Nanobody variants against mouse pregnancy-specific glycoprotein 22

A phenylalanine, flanked by leucine and isoleucine, marked the site on the Ig-like V-type domain of mouse pregnancy-specific glycoprotein 22 against which this series of nanobodies was ranked. All structures and outcomes described here were computed, by modelling each complex and scoring its interface, and none was measured.

Target sequence: PVPPHAAEGERVLLQVHNLPEDVQTFLWYKGVYSTQSFKITEYSIVTESLINGYAHSGREILFINGSLLLQDVTEKDSGFYTLVTIDSNVKVETAHVQVNV

Starting nanobody: EVQLVESGGGLVQPGGSLRLSCAASGFTSSIKTMGWFRQAPGQEREFVALILLGTGFTDYSDSAKGRFTISRDNAKNTVYLQMNSLKPEDTGVYFCAAANNDMVSDLPSRYDYWGQGTQVTVSS

Co-folded model of the target and the binder:
């Protein structure tokens, strides 16, 4: 499980526990809104393309299971992170994860 | 294009060590991830270890943790797999793999380039 609090300079894993079996795309955003300016990263399983968004700081590592690792966190990394998944039926699901640094 | 050439395989007794090397050549500037998979007869390719070339981040399978270490040279064109405390279960063909993105994956289908493999045999 993702720890609710982390010290500065540590790593925080935003674990995904139920990625849909037929997921085709997943996207991570900083905050609760899924707008382009807050996109951290996006991966399309179908096209095998990884696209880093404007909010990508260079300290994020994406896992194939959808989990996101934040490295060397600071207080500025605190807050919500949003995962958006799109499955083969174009159904969109949204999940929020809170990080406290 | 990108070519991966493995070396360092061989026969070793249980408890022994081997160091595998993988040299990347060709159009290597696009490579972001390198890793090792292994395949025993009758089995699917199994993830062993990876390294993200930009950050140096490493990840290992449960069976490799604590015994194997993946590393790279400063030019990022060669990666190594140091295998210690080898067991008969480690026997198989070890393949080097590389990917054009830096996503962490233990799935063979997410790797774009593959070497031909090097045989590792652990037996008395």
């Amino acid at each position: 499980p993702v720890p609710p609090h982390a010290a500065e300079g540590e790593r925080v894993l935003l674990q995904v526990h139920n990625l849909p079996e037929d997921v085709q795309t997943f996207l991570w955003y900083k905050g609760v809104y899924s707008t382009q300016s807050f996109k951290i990263t996006e991966y399309s399983i179908v096209t095998e393309s990884l696209i880093n968004g404007y909010a990508h700081s260079g300290r994020e590592i994406l896992f194939i299971n959808g989990s996101l690792l934040l490295q060397d966190v600071t207080e500025k990394d605190s807050g919500f992170y949003t995962l958006v998944t799109i499955d083969s039926n174009v159904k969109v699901e949204t999940a929020h994860v809170q990080v406290n640094v | 294009e990108v070519q991966l050439v493995e070396s360092g395989g061989g026969l070793v007794q249980p408890g022994g060590s081997l160091r595998l090397s993988c040299a990347a050549s060709g159009f290597t500037s696009s490579i972001k991830t390198m890793g090792w998979f292994r395949q025993a007869p009758g089995q699917e390719r199994e993830f062993v270890a990876l390294i993200l070339l930009g950050t140096g981040f490493t990840d290992y399978s449960d069976s490799a943790k604590g015994r194997f270490t993946i590393s790279r040279d400063n030019a990022k064109n060669t990666v190594y797999l140091q295998m210690n405390s080898l067991k008969p279960e480690d026997t198989g063909v070890y393949f080097c793999a590389a990917a054009n993105n830096d996503m962490v994956s233990d799935l063979p289908s997410r790797y774009d380039y593959w070497g031909q493999g090097t045989q590792v045999t652990v037996s008395s």

Residues are numbered sequentially along each chain, without an antibody numbering scheme. The phenylalanine was target F63. In the starting model, the binder's CDR3 loop paired its backbone with target L62 and I64 on either side of it, while CDR2 covered target I61. Each design was made from, and compared with, the best so far, called the parent sequence.

The first design changed L to V at position 52, F to L at 57 and V to T at 104, and it ranked far lower. Binder L52 and F57 had shared target I61, with F57 also reaching R11, F63 and L69, while binder V104 rested against F63. Smaller or more polar side chains may have covered this patch poorly, but no reliable model of the complex emerged.

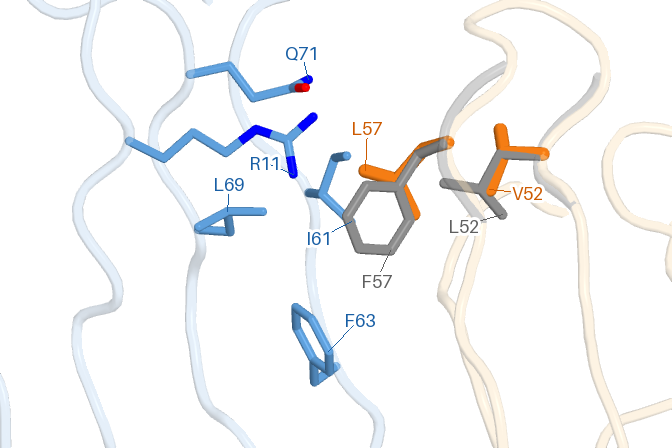
F to L at 57 and L to V at 52 are overlaid on the parent pose, with old side chains gray, new ones orange and target residues, including I61, F63 and L69, blue. Each close-up shows one of several predicted models, with close polar atoms joined by dashes; the description keeps to bonds found in a majority of the models.

Changing F to Y at position 57, D to I at 106 and S to N at 109 gave a design far inferior by the score. Binder D106 and S109 had only grazed target I64 and E48, respectively, whereas the tyrosine added a hydroxyl at a largely nonpolar contact. The binder could not be placed with confidence, leaving the cause open.

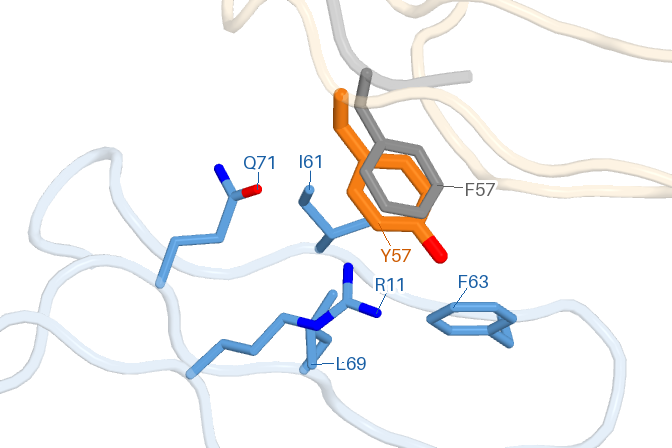
F to Y at 57 is shown with target R11, I61, F63 and L69.

The edits N to S at position 101, D to E at 102 and M to L at 103 together ranked higher and were carried forward. Binder L103 kept methionine's contacts with target Y43, L62, F63 and I64. S101 met target L50 more lightly than asparagine had, and E102 only brushed L50 and L62. These contacts did not explain the gain.

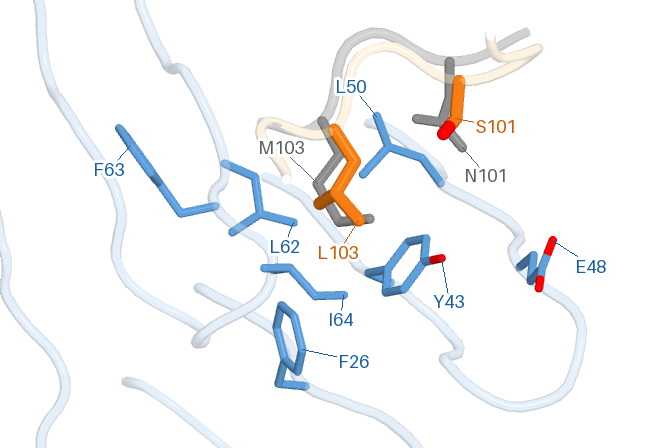
M to L at 103 and N to S at 101 are shown with target Y43, L50 and F63.

A single edit, T to R at position 55, was predicted to stabilize the complex and entered the parent sequence. Threonine had scarcely reached target G58 and I61, but arginine hydrogen-bonded to the backbone of G58 and E60. Its length and hydrogen-bond donors probably suited the exposed carbonyl oxygens there.

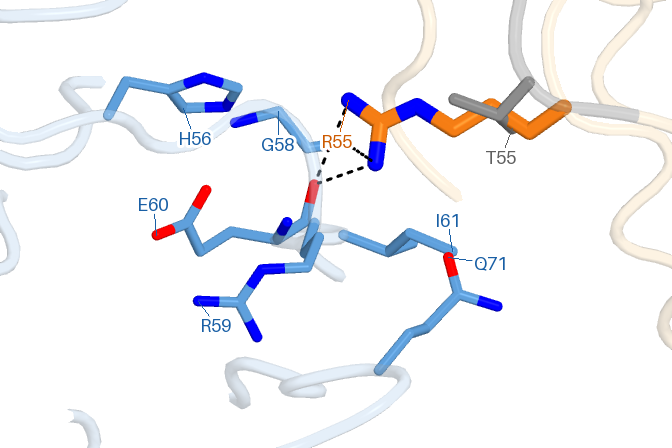
T to R at 55 is shown with target G58, E60 and I61.

A design with R to Y at position 55, V to L at 104 and S to N at 109 ranked far below this parent. It gave up arginine's bonds to the target backbone and enlarged the side chain beside target F63. Either could have mattered, but the predicted arrangement was too uncertain to tell.

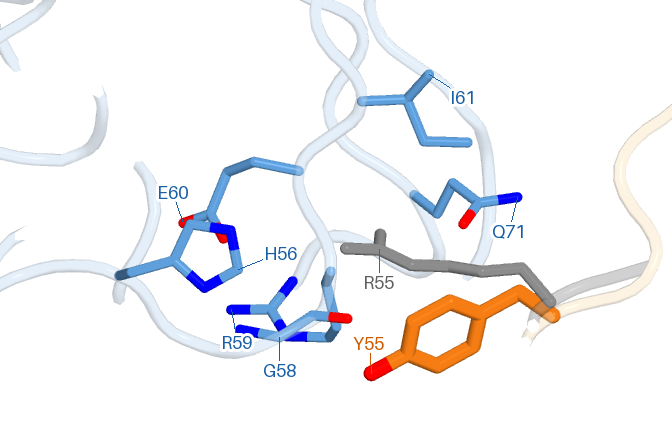
R to Y at 55 is overlaid on the parent pose near target G58 and E60.

On its own, R to W at position 55 was predicted to destabilize the complex greatly. No dependable pose was found. The rigid indole presumably could not reproduce the bonds that a flexible arginine had made to target G58 and E60.

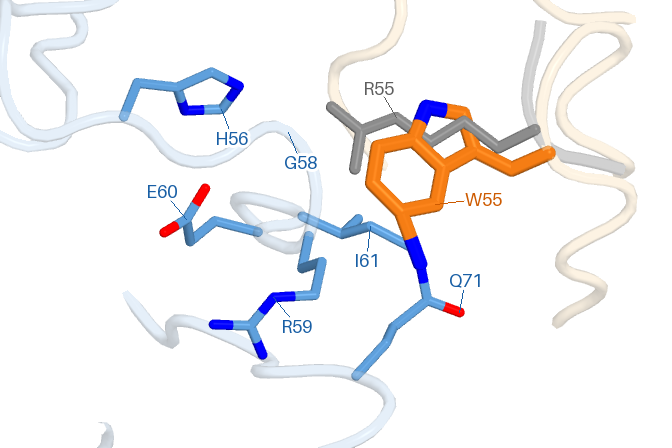
R to W at 55 is shown with target G58, E60 and I61.

Combining R to T at position 55, D to T at 106 and L to K at 107 proved far inferior by the score. Binder T55 merely skimmed target I61 in place of the backbone bonds, and residues 106 and 107 lost their faint contact with target I64. The earlier comparison of threonine with arginine suggested that position 55 bore part of the cost.

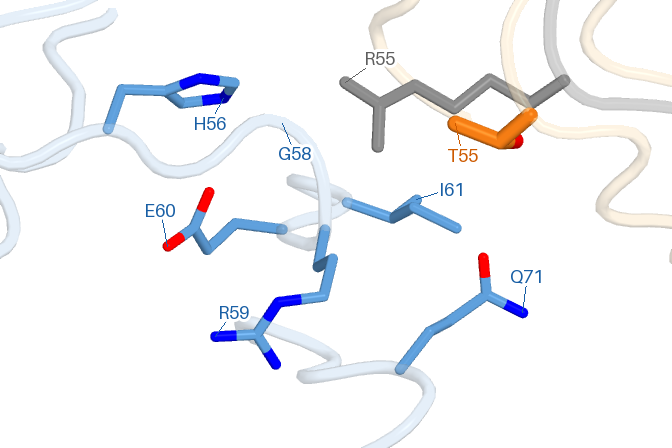
R to T at 55 is shown with target G58, E60 and I61.

The pair R to Q at position 55 and S to F at 105 ranked far lower, with no trustworthy placement of the binder. Glutamine can donate hydrogen bonds, but it is neutral and shorter than arginine. Phenylalanine may also have crowded target I64, against which the small binder S105 had fitted.

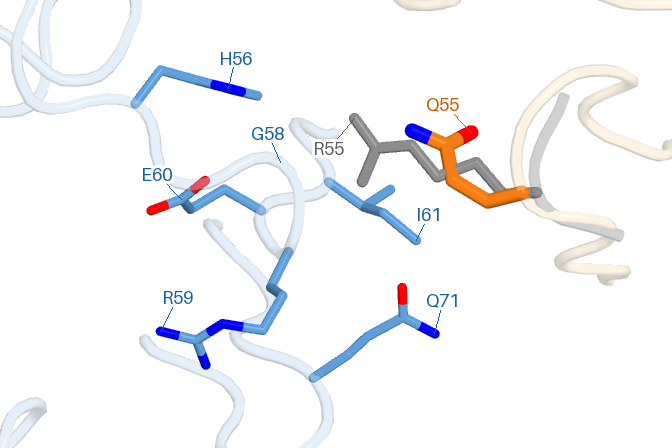
R to Q at 55 is overlaid on the parent pose near target G58 and E60.

For L to I at position 52, R to S at 55 and R to L at 110, a large destabilization was predicted. The edits altered the residue lying on target I61, removed the arginine bonded to G58 and E60, and took away binder R110's salt bridge with target E48. The model was too doubtful to show what replaced these contacts.

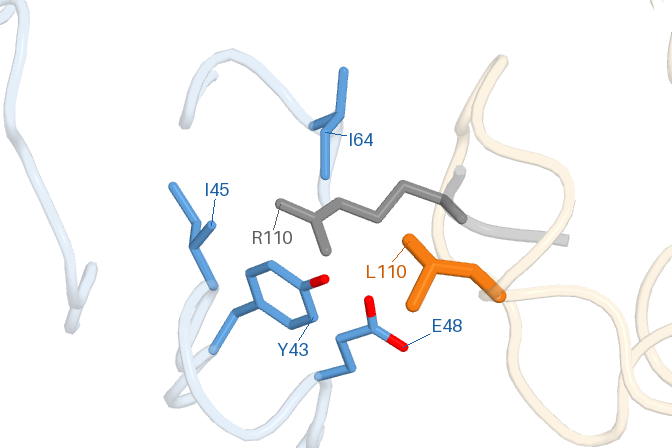
R to L at 110 is shown with target Y43, I45, E48 and I64.

With S to N at position 101 and L to I at 103, the design was superior by the score and became the parent sequence. Binder S101 had lain beside target L50, whereas the restored asparagine hydrogen-bonded to the backbone of target E48. I103 kept the same neighbours as leucine, and binder L107 settled against target I64. The new bond and packing may both have helped.

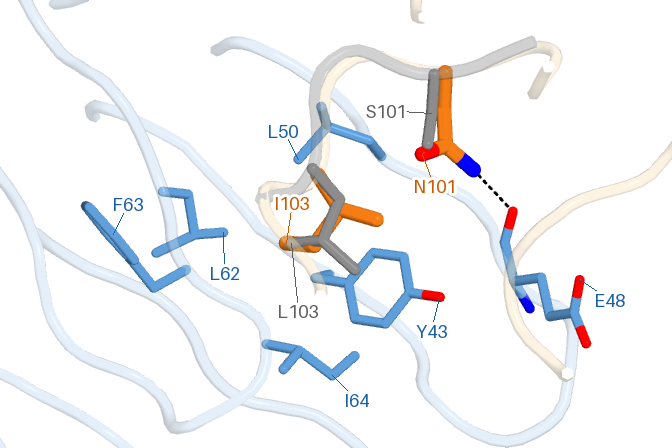
L to I at 103 and S to N at 101 are shown with target Y43, E48, L50 and I64.

Introducing E to W at position 102 and R to Y at 110 sent the ranking far lower and left the binding geometry unresolved. Binder E102 had been peripheral, but R110 had bonded to the backbone of target I45, paired with E48 and leaned on I64. Losing that arginine seemed the likelier cause.

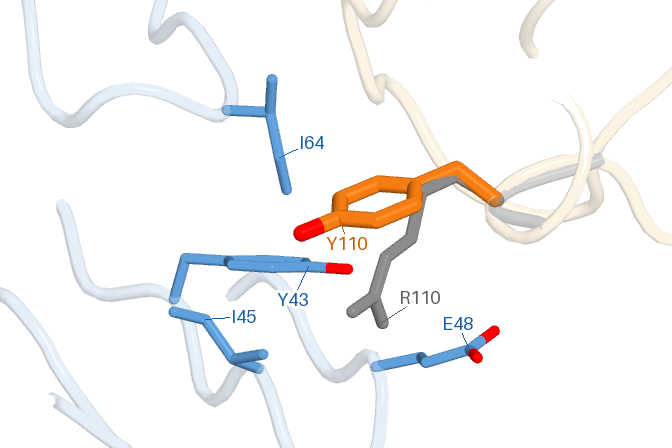
R to Y at 110 is overlaid on the parent pose near target I45, E48 and I64.

The edits F to Y at position 57, N to L at 101 and V to I at 104 were predicted to destabilize the complex strongly. Binder Y57 retained target I61 and L69 but lost F63. L101 touched target E48 and L50 without asparagine's hydrogen bond, and binder L107 no longer pressed on target I64. I104 preserved the backbone pairing, and both it and binder R55 gained contact with target I61, apparently too little compensation.

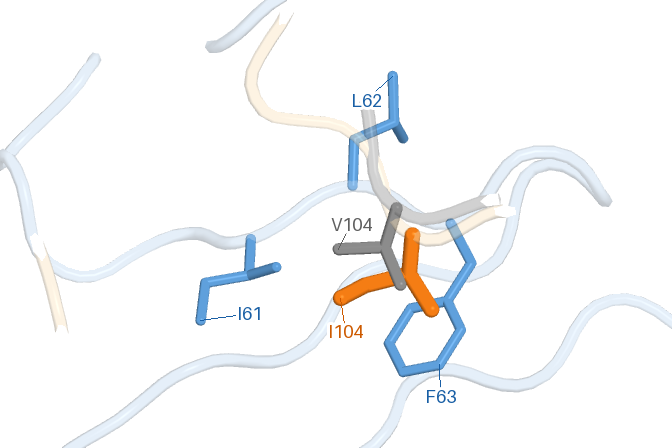
V to I at 104 is shown with target I61, L62 and F63.

A design carrying F to V at position 57 and I to F at 103 was far inferior by the score. Valine may have been too short to span target I61, F63 and L69, and phenylalanine too bulky beside Y43 and L62. Without a credible pose, both explanations remained tentative.

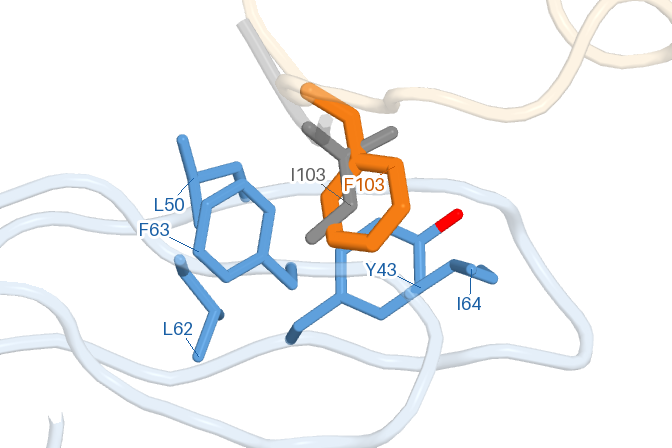
I to F at 103 is shown with target Y43, L62, F63 and I64.

Together, I to V at position 103, V to I at 104 and L to P at 107 ranked far lower and yielded no settled complex. All three parent residues had engaged the target stretch from L62 to I64. Valine might have underfilled its site, or proline might have distorted CDR3.

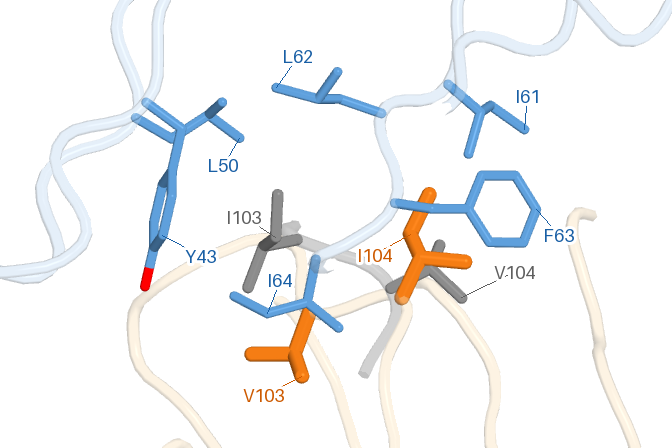
V to I at 104 and I to V at 103 are overlaid on the parent pose near target L62, F63 and I64.

Changing G to R at position 54, N to R at 100 and I to M at 103 was predicted to stabilize the complex, and all three edits were kept. Where glycine had made no lasting contact, binder R54 lay against target G58 and bonded to its backbone. Binder R55 exchanged its bond to the E60 backbone for a hydrogen bond with target Q71 and a salt bridge with D72, while binder R110 gained a bond to target Y43. M103 kept isoleucine's partners, and position 100 still had no steady contact. The added polar contacts plausibly helped, although no edit was tested alone.

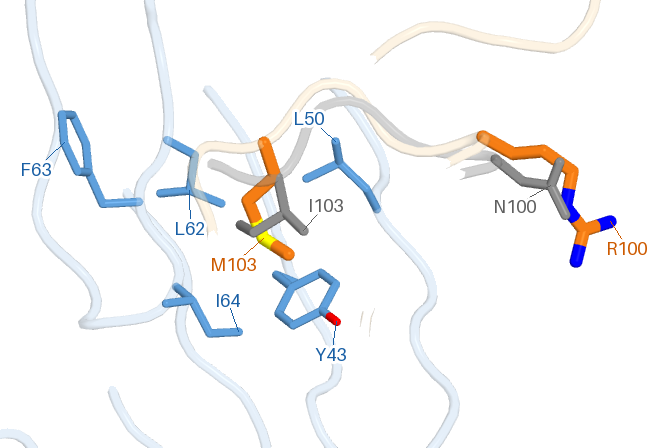
I to M at 103 and N to R at 100 are shown with target Y43, L62, F63 and I64.

The lone edit R to I at position 110 ranked far lower. Arginine had bonded to target Y43 and the I45 backbone, formed a salt bridge with E48 and lain along I64. Isoleucine only brushed Y43, suggesting that this site called for reach, positive charge and hydrogen-bond donors.

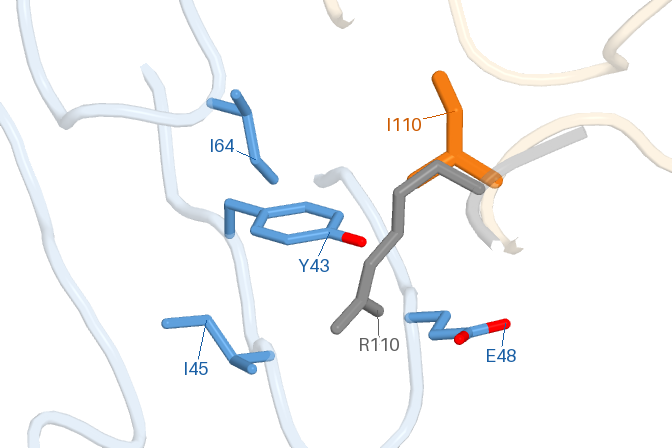
R to I at 110 is shown with target Y43, I45, E48 and I64.

Pairing S to D at position 105 with D to T at 106 was inferior by the score. Both positions kept their contacts with target I64, but elsewhere binder R54 lost its bond to target G58, R55 its salt bridge with D72, and M103 its packing against F63. R55 turned instead to target E60 and I61. Moving the negative charge may have shifted the binder as a whole.

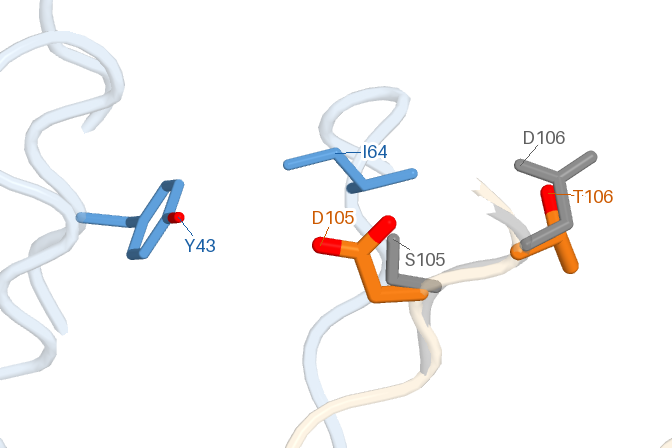
S to D at 105 and D to T at 106 are shown with target Y43 and I64.

The best design overall ranked far higher than the start and had a confidently predicted interface. Its net edits were G to R at position 54, T to R at 55, N to R at 100 and D to E at 102.

Final nanobody: EVQLVESGGGLVQPGGSLRLSCAASGFTSSIKTMGWFRQAPGQEREFVALILLRRGFTDYSDSAKGRFTISRDNAKNTVYLQMNSLKPEDTGVYFCAAARNEMVSDLPSRYDYWGQGTQVTVSS

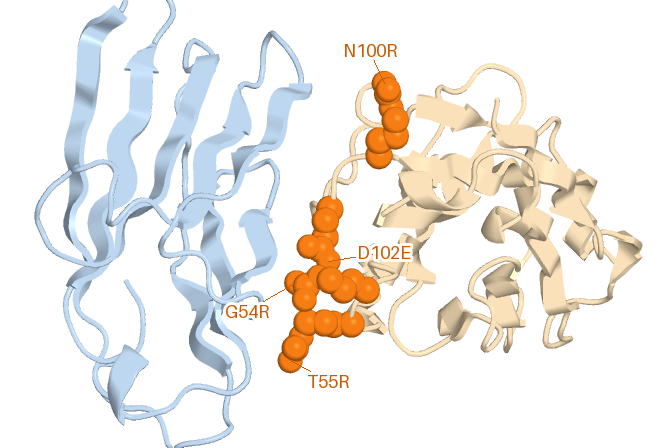
The final complex is shown with the target pale blue, the binder pale orange and side chains that differ from the start as orange spheres.

The predictions favored a hydrophobic centre with arginines on both flanks. Binder L52 and F57 covered target I61, V104 paired with the target backbone, and a small S105 sat against I64. Methionine, leucine and isoleucine each served at 103, and N101 supplied a hydrogen bond to the target backbone. The clearest preferences, supported by single edits, were for arginine at 55, within reach of target G58 and D72, and at 110, beside target E48; R54 appeared to reinforce the first flank. The predictions argued against replacing R55 or R110 and, less certainly because the edits came in groups, against changing F57 or V104, putting valine or phenylalanine at 103, or adding bulk or negative charge at 105.